Scientist: This site on a peptidase S26 domain-containing protein from Pentapetalae mixes greasy and charged side chains, mostly on loops. How can a nanobody cover the former without stranding the latter away from water?

The target is: MGLGNLKQLAPFIKEAFQHTLLVAKFLCGIHVTNTYLCTFALTQGPSMLPTFSLTGDLILAEKLSTRFEKMQQGDVVLVRSPENPRKIVVKRLMGMGGDTVKYAAGPGNNDKKDTIVVPDGHVWIEGDNKFDTNDSKKFGPVPYGLVQGRVFWIVWPPENFGSVGREVR

The starting nanobody is: QVQLQESGGGLVQAGGSLRLSCAASAAISSFDAVGWYRQAPGKERAAAAAAYRNGTTYAADSVKGRFTISRDNAKNTVYLQMNSLKPEDTAVYYCAAYPYPRYAPGYWGQGTQVTVSS

In silico complex, binder last:
């Protein structure tokens, strides 16, 4: 391990370090984008039929609306499940703090409805599939901090490719 | 105001079949979703099967492959064909229809009893 061998390796060591820094910068850029701007998610289950398929769709969610509190009624949102915090679910936002929400008529009486005023700092979420969904009708309003992003695009499968619209009253 | 009337319930032996009908007072093709719930004694209401405006059908896992939903737009009637019935399928079956947009309240029938004896 002579001094001459170290001098011969210095340009290669410098170039390797510079390429390593470039790769690190690129990976940091991807991390920041995924953390703060947008993320992919895969849907599962029946709760958002027919908006998403039962077999699953690859969707794209943006995080700016949730970070700046610009969510609106009718947006499709990713939410960390209050019943199982390890699980992220996809639901439709039906109300925010201060909104009045009417939900779920019971069987045998089409006028049977419940009403709630959504507490400050909370949201009311429901699945599009009224026949099979576990949402705020069962577990109540959800703290806003559990909202992870707004879904705006279906990336896959190709037959479903396109924007996910807001359903406004 | 939409009215839904179920029919076709009754007593059947295990392994048998029934066909439930739900007659609607309005065109069923105009609803976003039509389908069936069931509620067994002492249990929460659960979905059985549904059909959506886009032609997609849904069946709960407990009845998948055994129950088939269909509709006859000319008769404004939704059918639930129930095959290979089990005692666990004993419940009151409710027809439901949901208009578009999805945030609007749905309509429900009065229910029809299905009893599956062993």
């Amino acid at each position: 391990m002579g001094l001459g061998n170290l001098k011969q390796l210095a340009p290669f060591i410098k170039e390797a370090f510079q390429h390593t820094l470039l790769v690190a910068k690129f990976l940091c850029g991807i991390h920041v984008t995924n953390t703060y701007l947008c993320t992919f998610a895969l849907t599962q289950g029946p709760s958002m039929l027919p908006t998403f398929s039962l077999t699953g769709d690859l969707i794209l969610a943006e995080k700016l609306s949730t970070r700046f509190e610009k969510m609106q009624q009718g947006d499709v949102v990713l939410v960390r499940s209050p019943e199982n915090p390890r699980k992220i679910v996809v639901k439709r936002l039906m109300g925010m703090g201060g909104d009045t929400v009417k939900y779920a008529a019971g069987p045998g009486n089409n006028d049977k409805k419940d009403t709630i005023v959504v507490p400050d700092g909370h949201v009311w979420i429901e699945g599009d599939n009224k026949f099979d969904t576990n949402d705020s009708k069962k577990f109540g309003p959800v703290p806003y901090g559990l909202v992870q992003g707004r879904v705006f695009w279906i990336v896959w499968p190709p037959e479903n490719f396109g924007s996910v619209g807001r359903e406004v009253r | 105001q939409v009215q839904l009337q179920e029919s076709g319930g009754g007593l059947v032996q295990a392994g048998g079949s029934l066909r439930l009908s739900c007659a609607a007072s309005a065109a069923i093709s105009s609803f976003d979703a039509v389908g069936w719930y069931r509620q067994a004694p002492g249990k929460e209401r659960a979905a059985a099967a549904a059909a959506y405006r886009n032609g997609t059908t849904y069946a709960a896992d407990s009845v998948k492959g055994r129950f088939t939903i269909s509709r006859d737009n000319a008769k404004n009637t939704v059918y639930l064909q129930m095959n290979s019935l089990k005692p666990e399928d004993t419940a009151v079956y409710y027809c439901a229809a949901y208009p578009y947009p999805r945030y609007a309240p749905g309509y429900w029938g009065q229910g029809t009893q299905v009893t599956v004896s062993s």

Colleague: The structures and binding effects here are plausible, but computed rather than measured. Numbering is sequential along each chain, not an antibody scheme, and residues are the nanobody's unless I say target.

Scientist: Does G35->R + Y98->L + Y100->E + Y107->L make a better binder?

Colleague: Y98 rests against target K130 and F131, and Y107 against target N110, while G35 grazes target F131 and Y100 target E167. The prediction is a far worse binder, with no reliable placement. Arginine may crowd target F131.

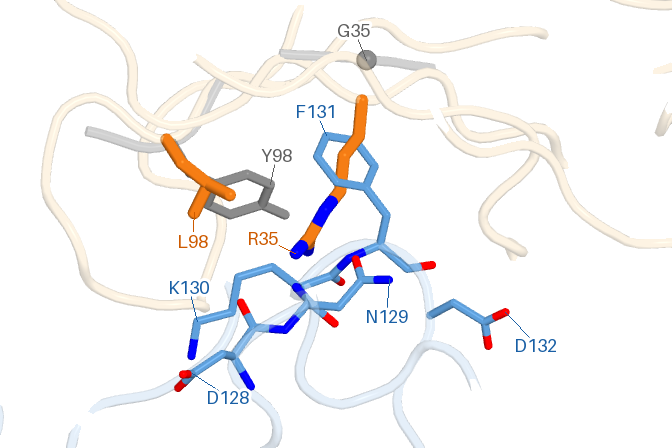
Y98->L + G35->R overlaid near target K130 and F131, with old side chains gray, new ones orange and target residues blue. Here and below, any dashes link polar atoms that lie close in one sampled model; the text follows the consensus of the predictions, so the two can differ.

Scientist: Does Y52->S + R102->D reduce affinity?

Colleague: Y52, in CDR2, covers target L49 and P50 and hydrogen-bonds to target N129; R102, in CDR3, salt-bridges target E167. Predicted affinity falls sharply, and no convincing complex forms. Lost cover and repulsion between acids could both contribute.

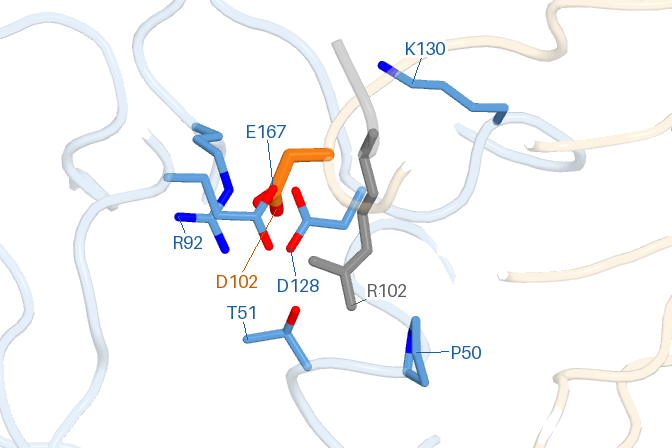
R102->D overlaid near target R92, D128 and E167.

Scientist: With Y52->R + Y103->T, is the binder less sticky?

Colleague: Besides Y52's ring, this removes a CDR3 ring lying against target M94, V168 and R169. It is predicted to be far less sticky, without a settled position. Arginine probably suits the greasy target L49 and P50 poorly.

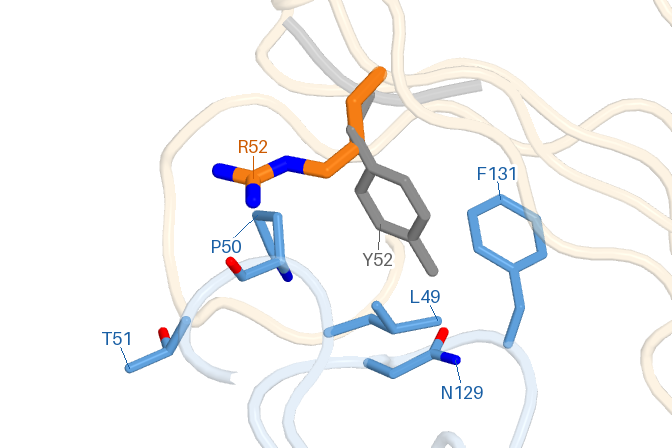
Y52->R overlaid near target L49, P50 and N129.

Scientist: Does G35->W + A50->Y + Y103->E + P105->Q improve binding?

Colleague: Little G35 and A50 border target F131, Y103 meets target M94, and P105 meets target K113. Modelled binding is much worse, with no dependable arrangement. The added rings may fill the space target F131 needs.

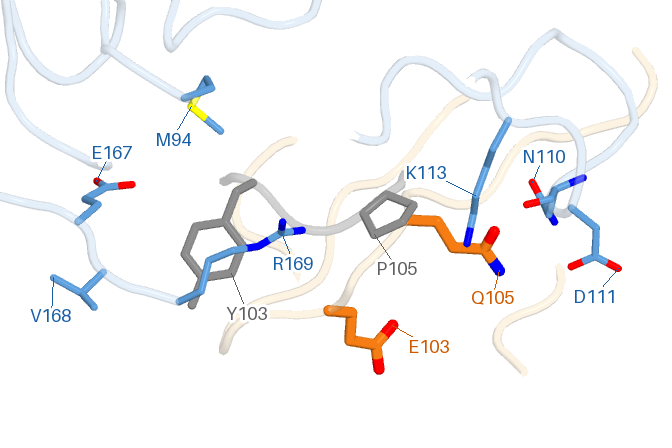
Y103->E + P105->Q overlaid near target M94, K113 and R169.

Scientist: Does Y58->I + Y98->L lower affinity?

Colleague: Y58, in CDR2, touches target P46 and L49 and hydrogen-bonds to target D132; Y98 flanks target F131. Computed affinity drops steeply, and docking is uncertain. Branched side chains perhaps cannot replace these flat rings.

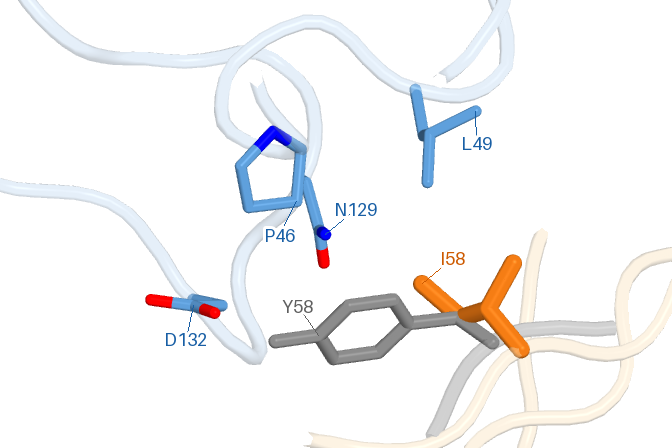
Y58->I overlaid near target P46, L49 and D132.

Scientist: Is the A50->M + Y58->L mutant less sticky?

Colleague: A50 adjoins target F131, and Y58 bonds to neighboring target D132. Yes, far less sticky in the prediction, with no trustworthy fit. Either crowding or the missing tyrosine could be responsible.

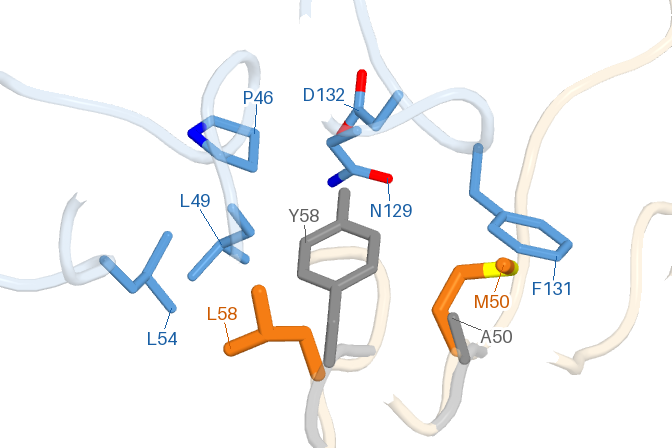
A50->M + Y58->L overlaid near target L49, F131 and D132.

Scientist: Does Y103->E + Y107->K make it bind better?

Colleague: Y103 lies on the patch around target M94, and Y107 on target N110. Predicted binding is about the same, so the start remains the running best. Both new side chains only brush the target, but the nanobody shifts and D32 pairs with target K130, possibly offsetting R102's lost salt bridge.

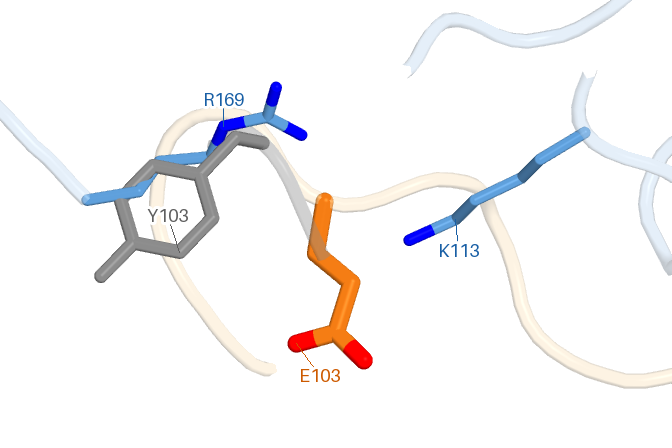
Y103->E near target K113 and R169, with the old binder superimposed on the new pose.

Scientist: Does A33->K + Y52->H + R102->T + Y103->E weaken affinity?

Colleague: A33, in CDR1, skims target F131; the others contact target L49, E167 and M94, respectively. Expected affinity is much weaker, with no clear binding mode. Since the previous mutant tolerates E103, suspicion falls on the other replacements.

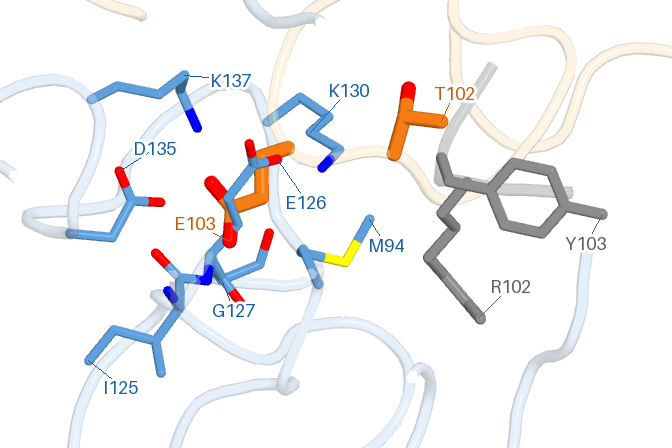
R102->T + Y103->E overlaid near target M94, E126 and K130.

Scientist: Does A33->Y + Y52->L + R102->G + Y103->W cost stickiness?

Colleague: The same contacts are at stake. Yes, a large loss is predicted, and the nanobody finds no definite seat. Without contacts to inspect, the cause stays unclear.

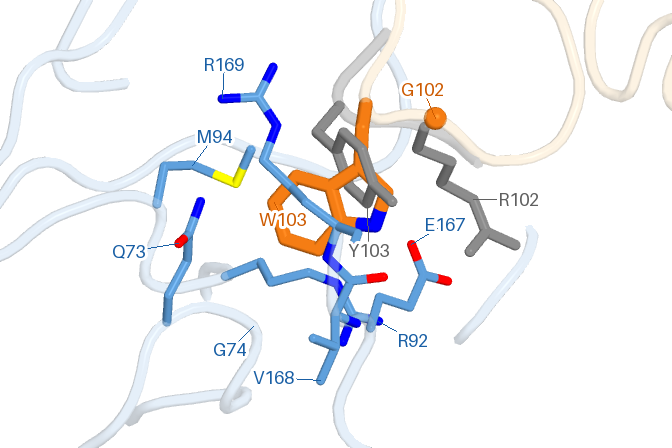
R102->G + Y103->W overlaid near target R92, M94 and E167.

Scientist: Does Y52->F + P105->A give a better binder?

Colleague: Y52 hydrogen-bonds to target N129, and P105 leans on target K113. Yes, it is predicted to bind better and becomes the running best. F52 loses that bond but touches target L49, P50 and N129, while A105 hardly reaches target K113. Y58 trades target D132 for target F131. The ring at 52 seems more useful than its hydroxyl, though either replacement could supply the gain.

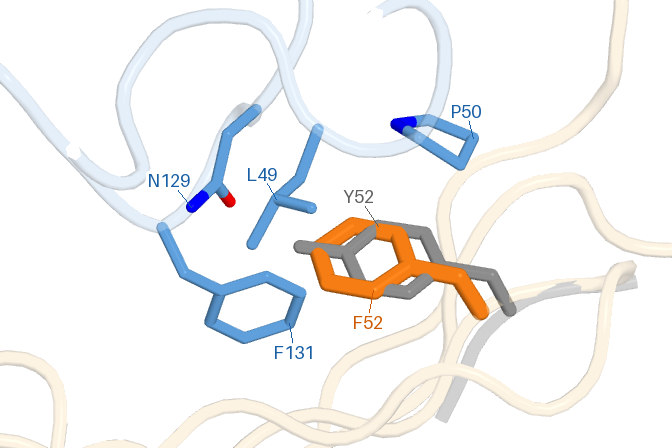
Y52->F beside target L49, P50 and N129.

Scientist: From there, does F52->V + Y103->L reduce affinity?

Colleague: F52 covers target L49 and P50; Y103 touches target M94 and now bonds to the backbone of target E167. Predicted affinity plunges, leaving no credible complex. Valine may be too short to provide that cover.

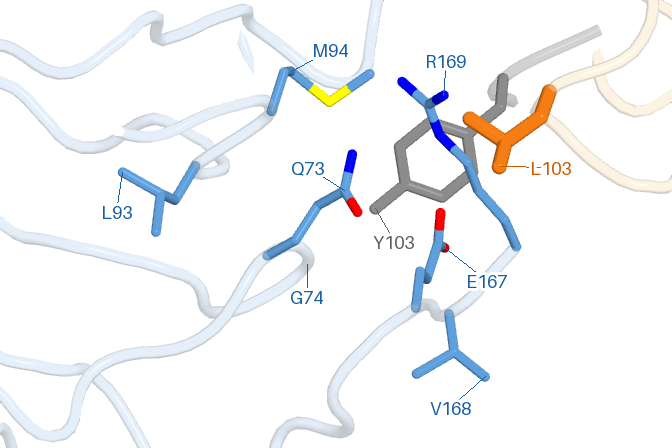
Y103->L overlaid near target M94, E167 and R169.

Scientist: With G35->R + F52->D, does it stick less?

Colleague: G35 sits at the edge of target F131, and F52 on target L49 and P50. Far less, computationally, and its placement is unresolved. Burying charges against these nonpolar groups is probably costly.

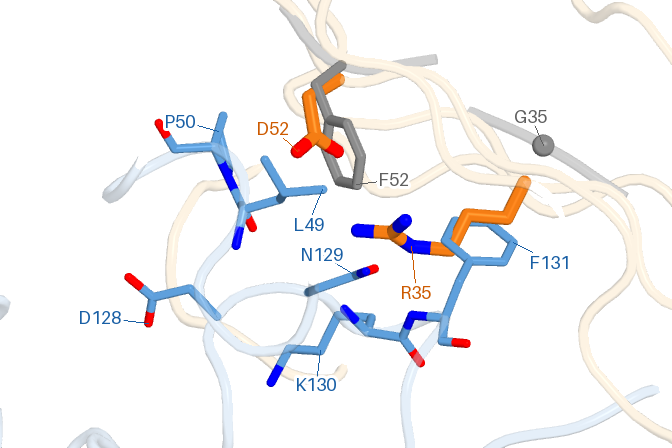
G35->R + F52->D overlaid near target L49, P50 and F131.

Scientist: Is N54->G + T56->V + R102->P + A105->P an improvement?

Colleague: N54 grazes target P50, T56 touches target L49, R102 salt-bridges target D128 and E167, and A105 skims target K113. Predicted binding hardly changes, so the running best stays. In a shifted pose, V56 meets target P50, P102 target R169, and P105 target K113. A salt bridge from D32 to target R169 may compensate for losing arginine.

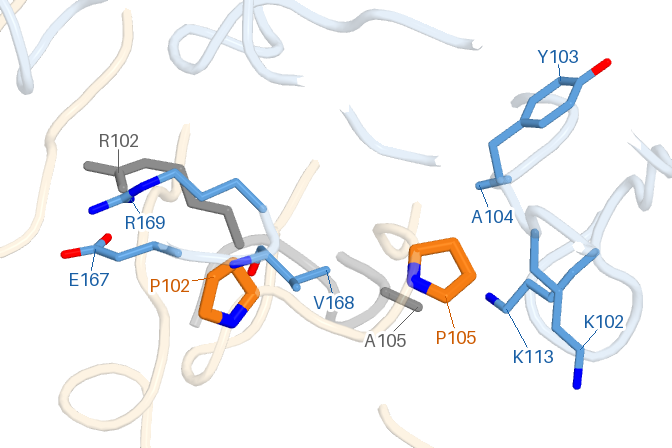
R102->P + A105->P near target K113, E167 and R169.

Scientist: Does P101->M + R102->F + A104->S + G106->R reduce affinity?

Colleague: Of these CDR3 residues, only R102 holds the target steadily, pairing with those acids but sitting near positive target R92. No, predicted affinity rises, making this the running best. The nanobody shifts: M101 reaches target P50, D128 and K130, and F102 lies against target R92, D128 and E167. S104 hydrogen-bonds to the backbone of target K102 and Y103, and R106 to that of target A105, G106 and N109. Wider contact and relieved repulsion may both help, but no replacement earns the credit alone.

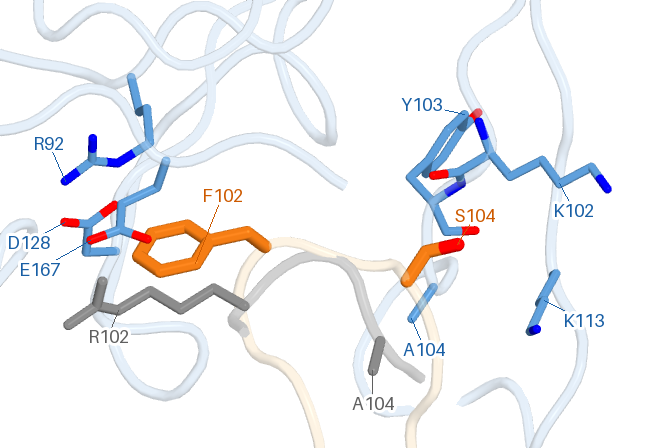
R102->F + A104->S near target R92, K102, Y103 and D128.

Scientist: With F102->P alone, is it less sticky?

Colleague: F102's ring sits among charged target R92, D128 and E167. No, it is predicted to be stickier, and proline joins the running best. P102 makes no lasting contact, but D32 salt-bridges target R169, A33 meets target F131, and T56 meets target P50. Proline restricts the backbone, so it may help indirectly by shaping CDR3.

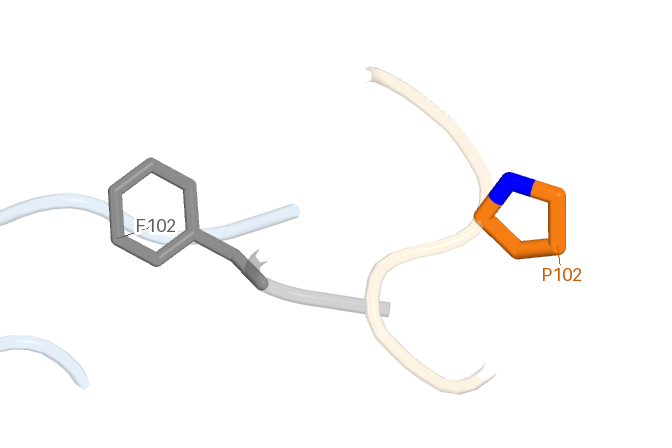
F102->P, with the old binder superimposed on the new pose and no target residue close enough to draw.

Scientist: Does A33->P + Y58->L + Y100->R + S104->L improve the binder?

Colleague: A33 and Y58 touch target F131, Y58 again bonds to target D132, Y100 meets target R169, and S104 meets target K102 and Y103. The modelled binder is far worse, with no secure orientation. Losing Y58 may matter, as in earlier mutants, and R100 could repel target R169.

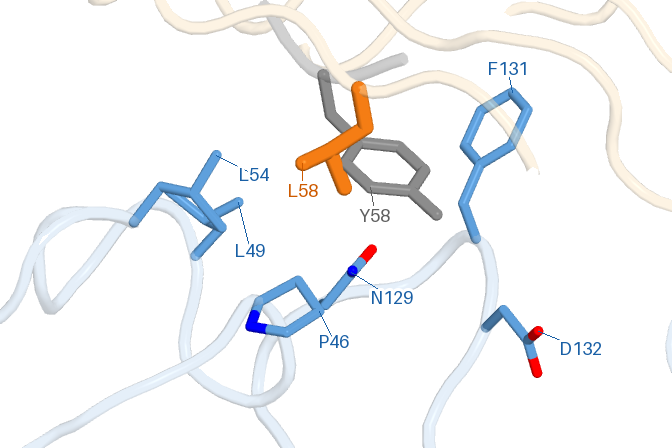
Y58->L near target P46, L49, F131 and D132.

Scientist: Does F52->Y + Y103->W lower affinity?

Colleague: F52 covers target L49 and P50, while Y103 contacts target M94, K130 and R169. Yes, computed affinity falls greatly. Y52 keeps that cover and adds hydrogen bonds, but W103 leaves its patch, its backbone bonding to target K113. S104 and R106 also lose contacts. Tryptophan may displace CDR3, though the restored hydroxyl could contribute.

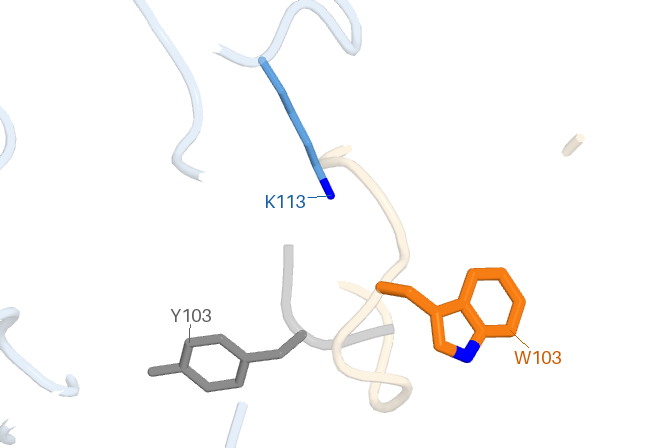
Y103->W near target K113, with the old binder superimposed on the new pose.

Scientist: Is N54->G + Y103->G + S104->A + A105->P less sticky?

Colleague: N54 touches target P50, Y103 that same patch, and S104 target K102 and Y103; A105 has no steady partner. Yes, it is predicted to stick less. G103 merely grazes target K113, the other new residues hold nothing steadily, and framework Y37 loses its bond to the backbone of target K130. Trimming side chains probably sacrifices useful contact.

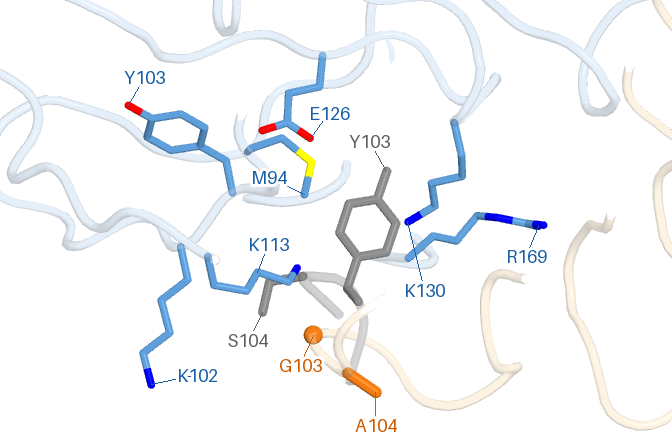
Y103->G + S104->A near target M94, K102, Y103 and K130.

Scientist: Which design is best overall?

Colleague: The one carrying Y52->F + P101->M + R102->P + A104->S + P105->A + G106->R, predicted to bind far better than the start, with a confidently modelled interface.

Its sequence is: QVQLQESGGGLVQAGGSLRLSCAASAAISSFDAVGWYRQAPGKERAAAAAAFRNGTTYAADSVKGRFTISRDNAKNTVYLQMNSLKPEDTAVYYCAAYPYMPYSARYWGQGTQVTVSS

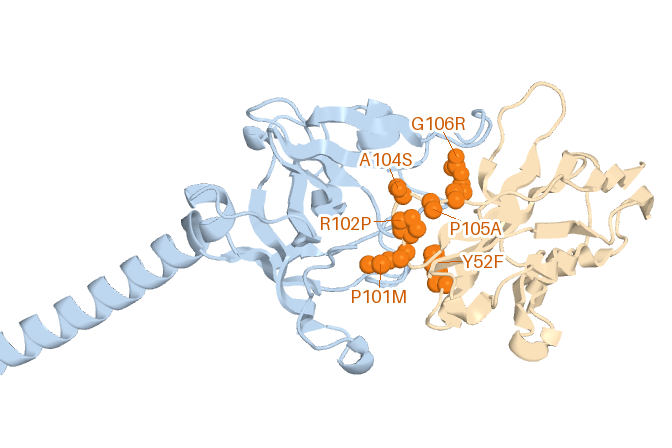
The final complex, target pale blue and binder pale orange, with side chains that differ from the start as orange spheres.

Scientist: So what does this target want?

Colleague: The predictions favor surrounding target F131 with small A33, A47 and A50 and aromatic Y37, Y58 and Y98. They favor phenylalanine at 52 over target L49 and P50, framework R45 and W108 against target P107, and acidic D32 opposite target R169. In CDR3, they favor proline at 102 alongside Y103 and polar S104 and R106, although Y103 is dispensable in one shifted pose.

They disfavor bulk at 35 and 50, small or charged residues at 52, and aliphatic replacements for Y58 or Y98. Only F102->P is tested alone, so the rest is inferred from contacts and combined replacements.